# Single and paired changes in a minibinder against a STAS/SEC14 domain-containing protein

The target was a STAS/SEC14 domain-containing protein from Celeribacter baekdonensis.

Target sequence: MIRIDTLNDTALAVTLEGNITSDDIKVVETALEPMLQRPAPYGLMVDLTGFSDFTAGALFEDFRYEMSLIRRWNEFHHMSIVTDRNWVGTWVGMIQPLFPKIEIKLFGPDQRAEARAFAASVTSAPVT

Starting binder: PPPPGMLGAIASVQRAFRENPGLSPAEQDRVVRESALHYPAIVLDEMRRAAAIERGEDPDAAAN

Predicted complex (target, then binder):
Amino acid sequence: MIRIDTLNDTALAVTLEGNITSDDIKVVETALEPMLQRPAPYGLMVDLTGFSDFTAGALFEDFRYEMSLIRRWNEFHHMSIVTDRNWVGTWVGMIQPLFPKIEIKLFGPDQRAEARAFAASVTSAPVT
Amino acid sequence: PPPPGMLGAIASVQRAFRENPGLSPAEQDRVVRESALHYPAIVLDEMRRAAAIERGEDPDAAAN
């Protein structure tokens, strides 16, 4: 199952729960379409904490959709990843240099408010 | 969507851990790091396959 929360006109929060099917991926595609018609940049939160696995169909559908956006993926400037798996942070940290225009931050399950705020702040000036 | 191929790579590591529950922390760390070191090749291959699909070609044939 996937749950979608609209954070603002240019930011979505996506929560993955249980086994993710191709129909679940299509829910994400449908939710993203209105946002993608607005001017970039965009923010995205992905909560991986509750997911168990992806079906082969879900992985294929996700890959197909990601490739349809290949020329636009640098338009996602803020990405929040919520996870309780420390190894995800290691993995992301090693691939981060390949995507210098995308700021990817990891958050624990008790930091979802911060994760949402980071994704939603993609159009705001940074403040301390 | 996350960077192309990222969710597939993360799912593959998670499946490897599920299928090999006896991995030590050091072995788990090696699996994660090897996945990340091979990510650029994975992304390039997926981009080649996607370009083949856009041209109406067989993506597996274009993998060569």
């Amino acid at each position: 199952m996937i749950r979608i929360d609209t954070l603002n006109d240019t930011a979505l929060a996506v929560t993955l729960e249980g086994n993710i099917t191709s129909d679940d991926i299509k829910v994400v595609e449908t939710a993203l379409e209105p946002m993608l018609q607005r001017p970039a940049p965009y923010g995205l939160m992905v909560d991986l904490t509750g997911f168990s696995d992806f079906t082969a169909g879900a992985l294929f559908e996700d890959f197909r959709y990601e490739m349809s956006l290949i020329r636009r993926w640098n338009e996602f400037h803020h990405m929040s990843i919520v996870t309780d798996r420390n190894w995800v942070g290691t993995w992301v940290g090693m691939i981060q240099p390949l995507f210098p225009k995308i700021e990817i931050k990891l958050f624990g399950p008790d930091q979802r408010a911060e994760a949402r705020a980071f994704a939603a702040s993609v159009t705001s000036a940074p403040v301390t | 969507p996350p960077p192309p191929g990222m969710l597939g790579a993360i799912a593959s590591v998670q499946r490897a851990f599920r299928e090999n529950p006896g991995l030590s922390p050091a072995e788990q760390d090696r699996v994660v790091r090897e996945s990340a070191l091979h990510y650029p090749a994975i992304v390039l291959d997926e981009m080649r396959r996607a370009a083949a699909i856009e041209r109406g070609e067989d993506p597996d044939a274009a993998a060569n």

All structures here were modeled, and the effects on binding are predictions that have not been tested experimentally.

## Trial 1: Ala63Glu

Ala63Glu was predicted to be neutral, and the starting design was kept. This position lay in a loop near the binder's C-terminus, where neither alanine nor glutamate made steady contact with the target, so the added charge apparently had nothing to act on.

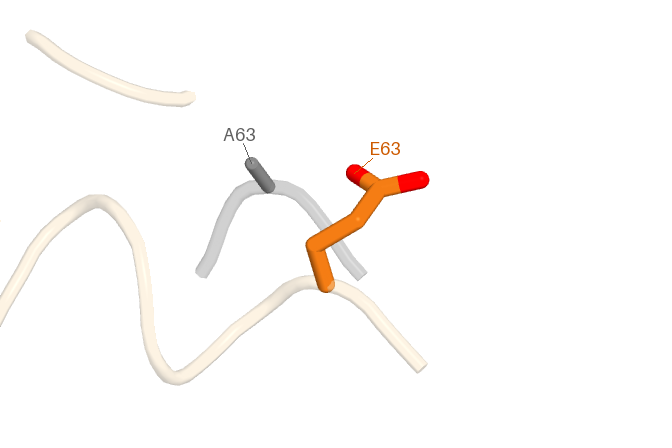
Ala63Glu, with the old binder laid onto the new pose, the old side chain gray and the new one orange; target residues, blue in these close-ups, are too distant to be drawn here. Each close-up shows one of several predicted models, with close polar atoms joined by dashes; the text goes by what most predictions agree on, which may be fewer bonds.

## Trial 2: Ala50Ser

Ala50Ser brought no predicted gain or loss and was dropped. Ala50, in the binder's second helix, had packed against the target's Met67, which the more polar serine only grazed. A few contacts appeared elsewhere, so the original one was probably either minor or compensated for.

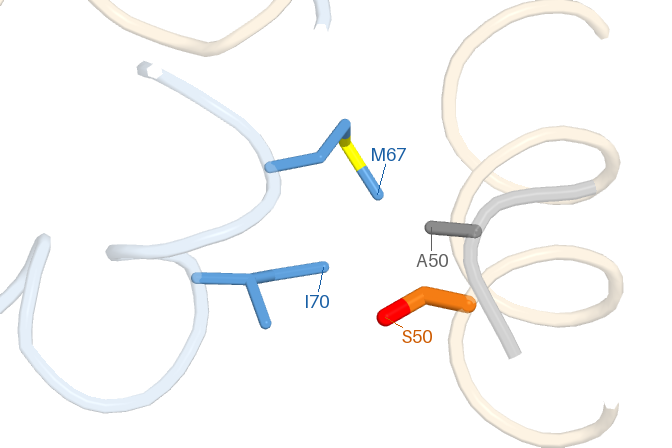
Ala50Ser with the target's Met67 and Ile70.

## Trial 3: Leu7His

The Leu7His variant was expected to be a weaker binder and was discarded. Leu7, in the first helix, had only brushed the target's Leu48 and Asp62. With histidine the complex could not be modeled with confidence, leaving no reliable contacts to compare. A polar ring may suit this spot less well than an aliphatic side chain.

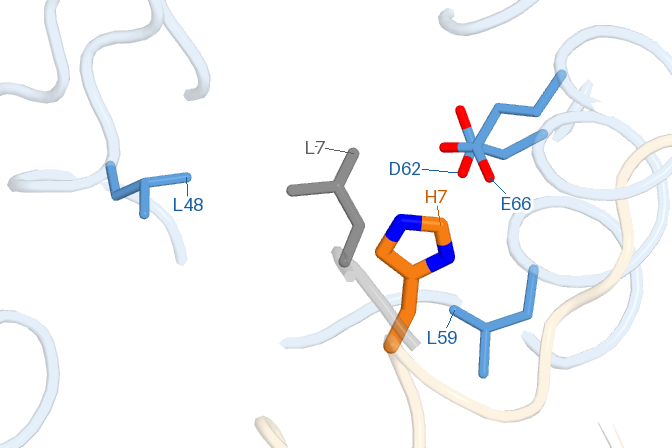
Leu7His, laid onto the earlier design's pose, with the target's Leu48, Leu59, Asp62 and Glu66.

## Trial 4: Ser35Ala

Ser35Ala gave a predicted loss, so serine stayed. In the second helix, Ser35 had formed a hydrogen bond with the target's Trp91. Alanine lacks the hydroxyl, which is a plausible cause, although the variant's placement on the target was too uncertain to confirm it.

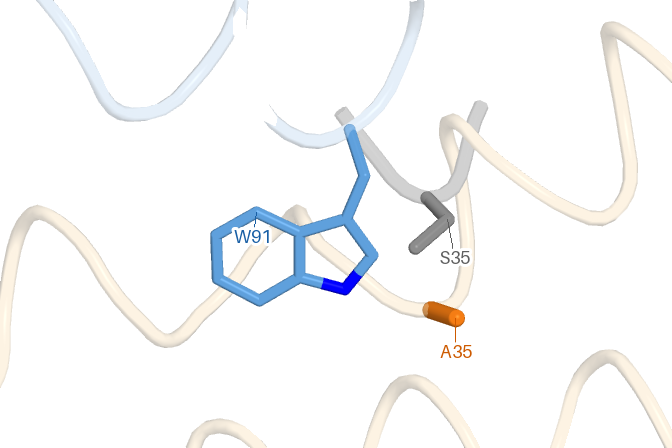
Ser35Ala with the target's Trp91.

## Trial 5: Pro3Lys

Pro3Lys was predicted to be beneficial and became the best design so far. In the binder's N-terminal loop, Pro3 had packed against the target's Trp73, Met79 and Phe99, whereas Lys3 lay against Phe63.

The neighboring binder residues shifted too. Pro1 left the target's Leu69 and Phe76, Pro2 moved from Met79 to Leu59, and Met6 gained a backbone hydrogen bond to Glu66 and packing on Phe99. Lysine formed no salt bridge, so the benefit may have come from a less rigid loop settling differently.

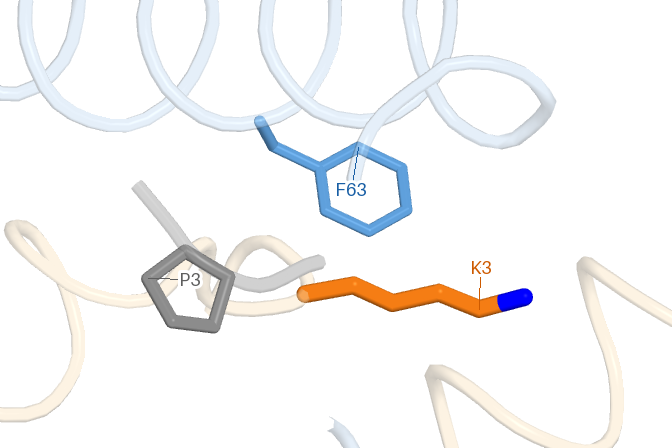
Pro3Lys, with the old binder laid onto the new pose, beside the target's Phe63.

## Trial 6: Pro40Met

Pro40Met produced a large predicted gain and was carried forward along with Lys3. In the preceding design, Pro40 in the second helix had packed against the target's Ile95, while methionine reached both Ile95 and Leu98.

A flexible, nonpolar side chain suits such an aliphatic patch. Replacing proline also restores a backbone NH, which may have steadied the helix. The gain came despite lost contacts elsewhere, including the hydrogen bond from the binder's Gln14 to the target's Arg85.

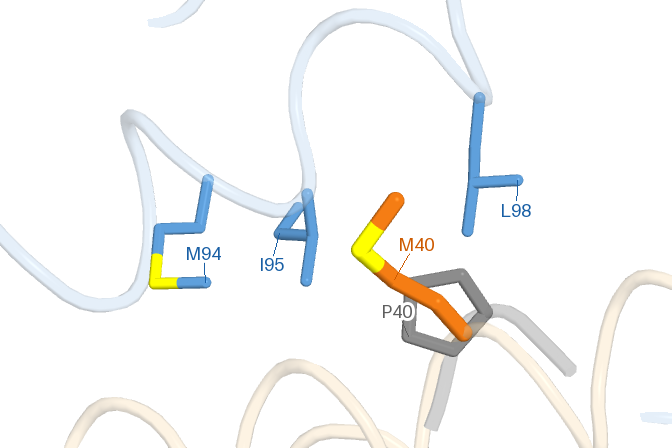
Pro40Met with the target's Met94, Ile95 and Leu98.

## Trial 7: Gln14Leu

Predicted binding was essentially unchanged by Gln14Leu, which was not kept. Gln14, in the first helix, had hydrogen bonded to the backbone of the target's Phe51 and Ser52 and packed on Trp87. Leucine packed against these same residues and Arg85, suggesting a roughly even trade of hydrogen bonds for nonpolar contact.

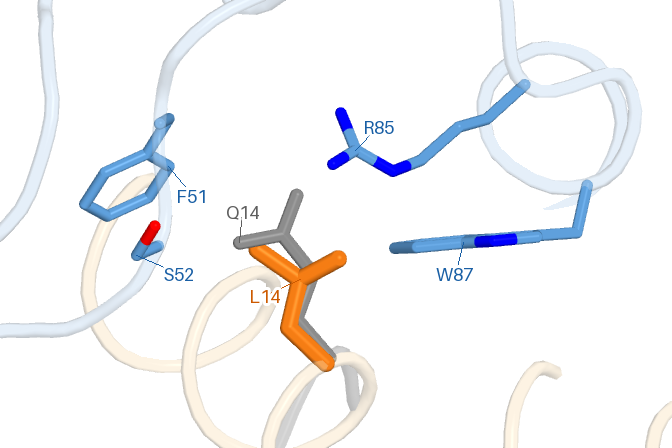
Gln14Leu with the target's Phe51, Ser52, Arg85 and Trp87.

## Trial 8: Gly8Ile

Gly8Ile was predicted to be deleterious, and glycine was retained. Gly8, in the first helix, had made only glancing contact with the target's Phe54, Leu59 and Asp62. Isoleucine packed against these and Ala58, and its backbone hydrogen bonded to Asp62.

The added contacts do not explain the loss. The binder's Leu7 did lose its packing on the target's Phe54, so the branched side chain may have crowded a close approach.

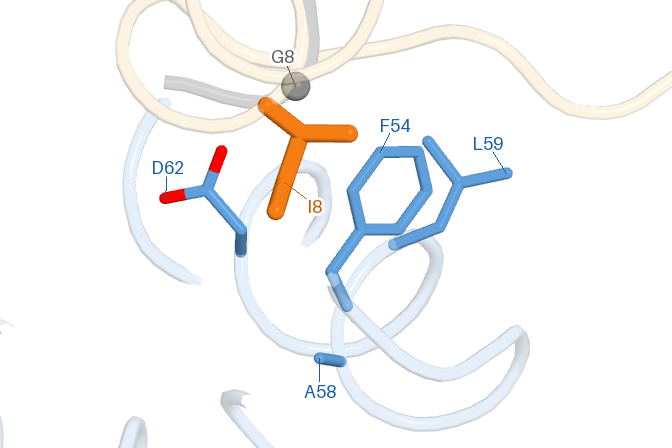
Gly8Ile with the target's Phe54, Ala58, Leu59 and Asp62.

## Trial 9: Asp29Ser/Met47Arg

Together, Asp29Ser/Met47Arg gave a predicted gain, and both joined the best design so far. Both lay in the second helix. Asp29 had skimmed the target's Thr90, and serine made no steady contact. Met47 had packed on the target's Ile70 and Trp73; arginine kept Ile70 and hydrogen bonded to the backbone of Leu98.

Arginine can pack with its stem while donating hydrogen bonds from its tip, which fits this site. The binder's Leu7, Ile10 and Ala11 also gained packing on the target's Leu16, Phe51 and Phe54, respectively. Neither change was tried alone, so the credit cannot be divided.

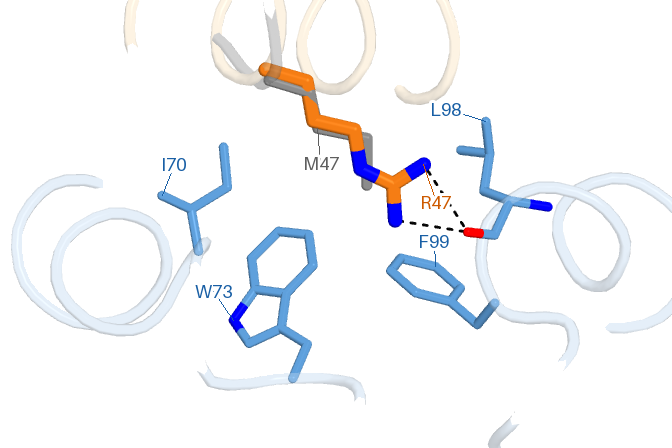
Met47Arg with the target's Ile70, Trp73, Leu98 and Phe99.

## Trial 10: Arg47Lys

Arg47Lys was predicted to be neutral, and arginine remained. Lysine reproduced both the packing on the target's Ile70 and the hydrogen bond to the Leu98 backbone. Either long, positively charged side chain seemed able to fill this role.

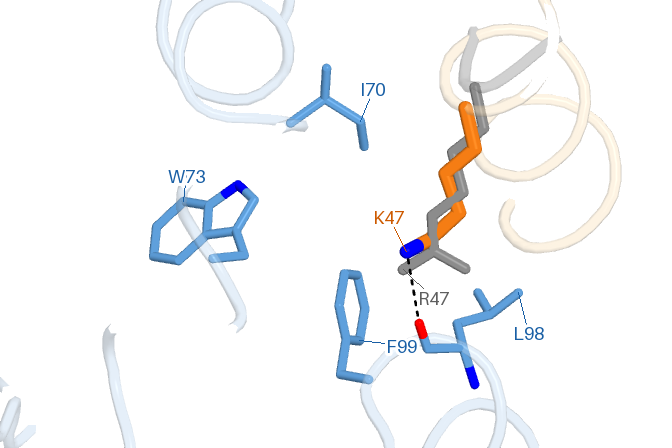
Arg47Lys with the target's Ile70, Trp73, Leu98 and Phe99.

## Trial 11: Glu46Tyr

With Glu46Tyr, the design was expected to bind about as well as before, and the change was set aside. Glutamate and tyrosine both packed from the second helix onto the target's Phe63 and Met67. The binder's Tyr39 gained a hydrogen bond to the target's Glu66 while Leu7 lost one, so any benefit from the ring may have been offset.

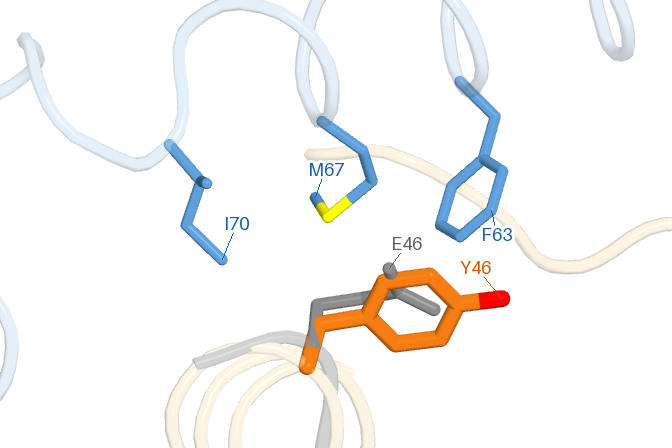
Glu46Tyr with the target's Phe63, Met67 and Ile70.

## Trial 12: Phe17Tyr

Phe17Tyr made no appreciable predicted difference and was not adopted. Both rings packed from the first helix against the target's Trp87, and the added hydroxyl found no partner on the target.

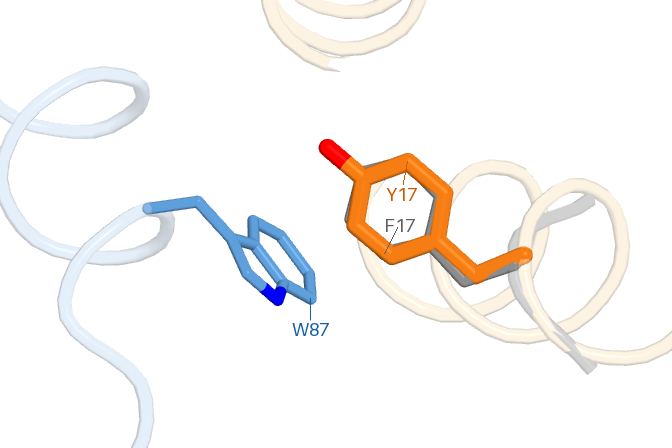
Phe17Tyr with the target's Trp87.

## Trial 13: Glu54Asp

The predicted effect of Glu54Asp was neutral, so glutamate stayed. Despite being shorter, aspartate preserved the salt bridge from the second helix to the target's Arg71. Both lengths were tolerated, though the need for the charge itself went untested.

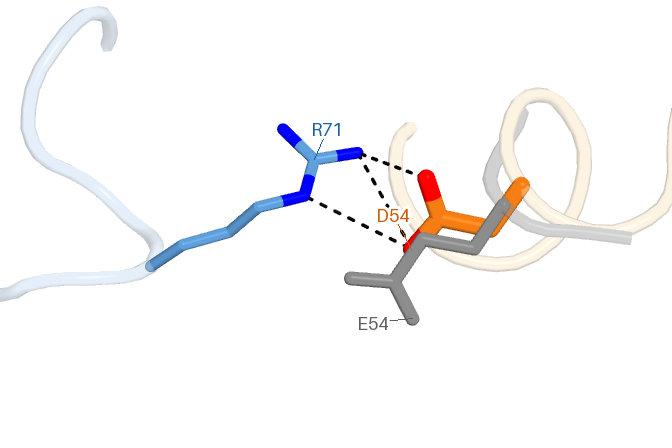
Glu54Asp with the target's Arg71.

## Trial 14: Arg18Tyr

Arg18Tyr left predicted binding about level and was dropped. Arg18, in the first helix, had formed a salt bridge with the target's Asp53, while tyrosine made no lasting contact. That bridge seemed dispensable, perhaps because the binder's Arg15 also paired with Asp53.

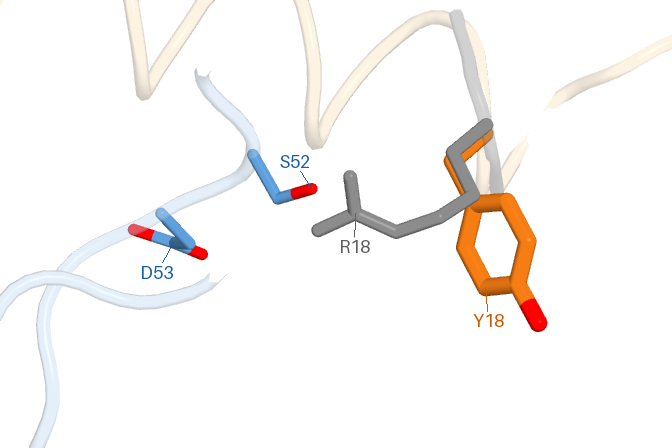
Arg18Tyr with the target's Ser52 and Asp53.

## Trial 15: Ser35Leu

Ser35Leu led to a predicted loss and was rejected. Leucine gave up serine's hydrogen bond to the target's Trp91 and scarcely reached the ring, and the binder's Met6 lost its packing there as well. With both a smaller and a larger nonpolar replacement faring worse, the hydroxyl was probably what mattered.

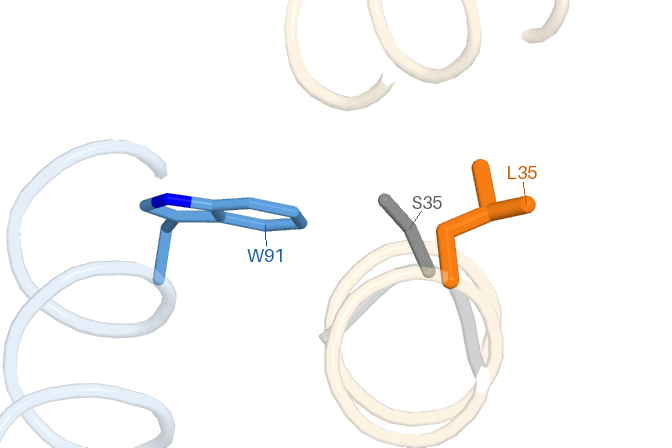
Ser35Leu with the target's Trp91.

## Trial 16: Leu44Arg/Glu46Tyr

The pair Leu44Arg/Glu46Tyr was predicted to be neutral, and neither change was kept. In the second helix, Arg44 packed on the target's Leu98 as leucine had, presumably through its aliphatic stem. Tyr46 again preserved the contacts with the target's Phe63 and Met67. Since Glu46Tyr alone had also been neutral, position 44 appeared to tolerate a charge.

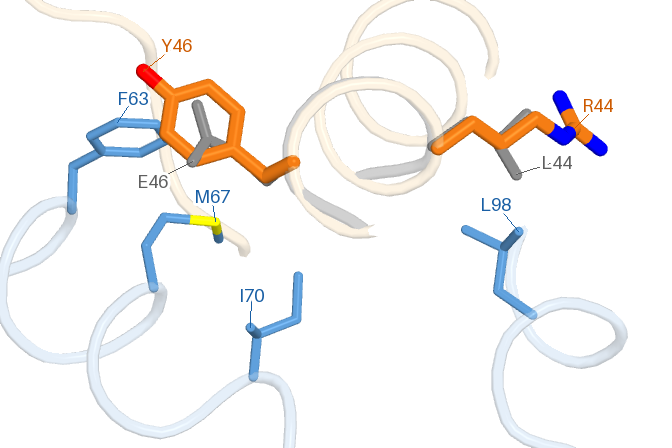
Leu44Arg/Glu46Tyr with the target's Phe63, Met67, Ile70 and Leu98.

## Trial 17: Lys3Pro/Met40Pro

Lys3Pro/Met40Pro, which restored two starting prolines, was expected to yield a much weaker binder and was discarded. Yet Pro3 still packed on the target's Phe63, and Pro40 on Ile95 and Leu98, so their partners do not account for the loss.

The binder's Leu7, Ile10 and Ala11 lost packing on the target's Leu16, Phe51 and Phe54, but that also happened with the neutral Glu54Asp. Backbone constraints or poorer packing are likelier explanations. The result agreed with the earlier predicted gains from replacing each proline, without separating their contributions here.

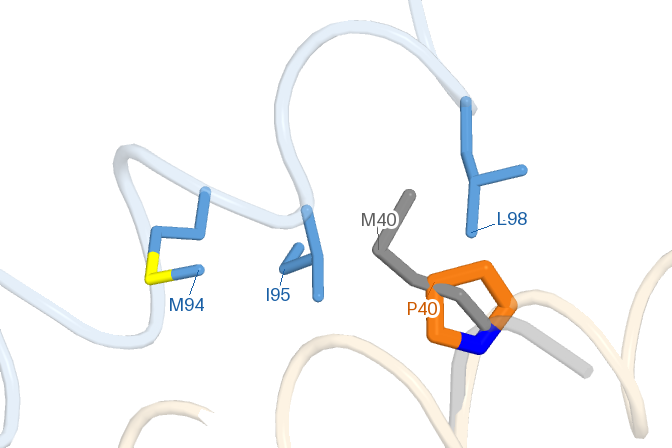
Met40Pro with the target's Met94, Ile95 and Leu98.

## Trial 18: Ile42Ala/Leu44Met

No clear predicted gain or loss followed from Ile42Ala/Leu44Met, and the pair was not retained. These second-helix changes loosened the packing of position 42 on the target's Phe63 and of position 44 on Leu98. New contacts from the binder's Val43 to the target's Phe99, and from Glu46 to Ile70, may have compensated.

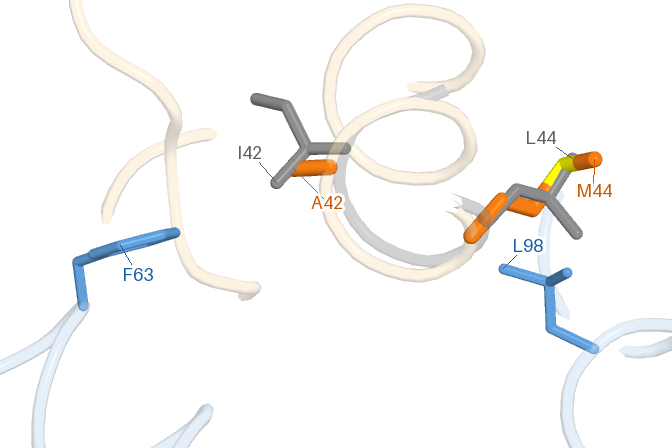
Ile42Ala/Leu44Met with the target's Phe63 and Leu98.

## The final design and what this target favors

The overall best was the design from trial 9, carrying Pro3Lys/Asp29Ser/Pro40Met/Met47Arg. It was expected to be a much stronger binder than the start, and its interface was modeled with confidence.

Final binder: PPKPGMLGAIASVQRAFRENPGLSPAEQSRVVRESALHYMAIVLDERRRAAAIERGEDPDAAAN

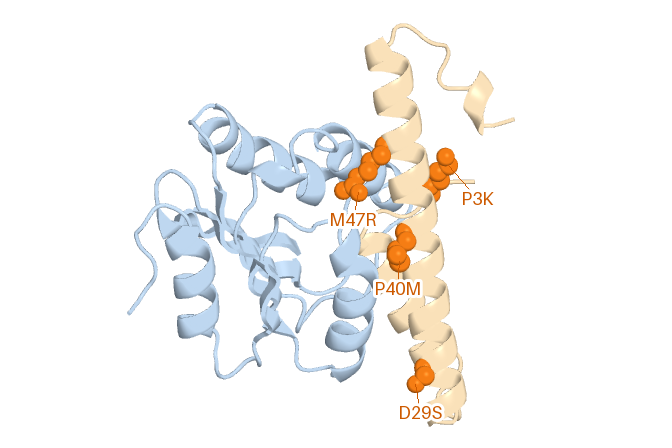
The whole final complex, with the target pale blue, the binder pale orange and the side chains that differ from the start as orange spheres.

The modeled interface rested mainly on nonpolar packing. Binder residues Met6, Ala9, Ile10, Val13, Phe17, Val32, Ala36 and Tyr39 gathered around the target's Trp87 and Trp91, while Leu7 and Ala11 met Phe51 and Phe54. Most of these were never varied, so their importance is inferred from the structures.

The clearest preferences in the predictions were for methionine at binder position 40, against the target's Ile95 and Leu98, serine at 35 to hydrogen bond with Trp91, and lysine over proline at 3. Arginine or lysine at 47 suited the target's Ile70 and the Leu98 backbone, although arginine's predicted gain was seen only alongside Ser29. Binder positions 14, 17, 18, 42, 44, 46, 50, 54 and 63 tolerated the substitutions tried.

The predictions argue against proline at binder positions 3 and 40, nonpolar replacements for Ser35, histidine at 7 and a bulky residue such as isoleucine at 8, even where it adds contacts.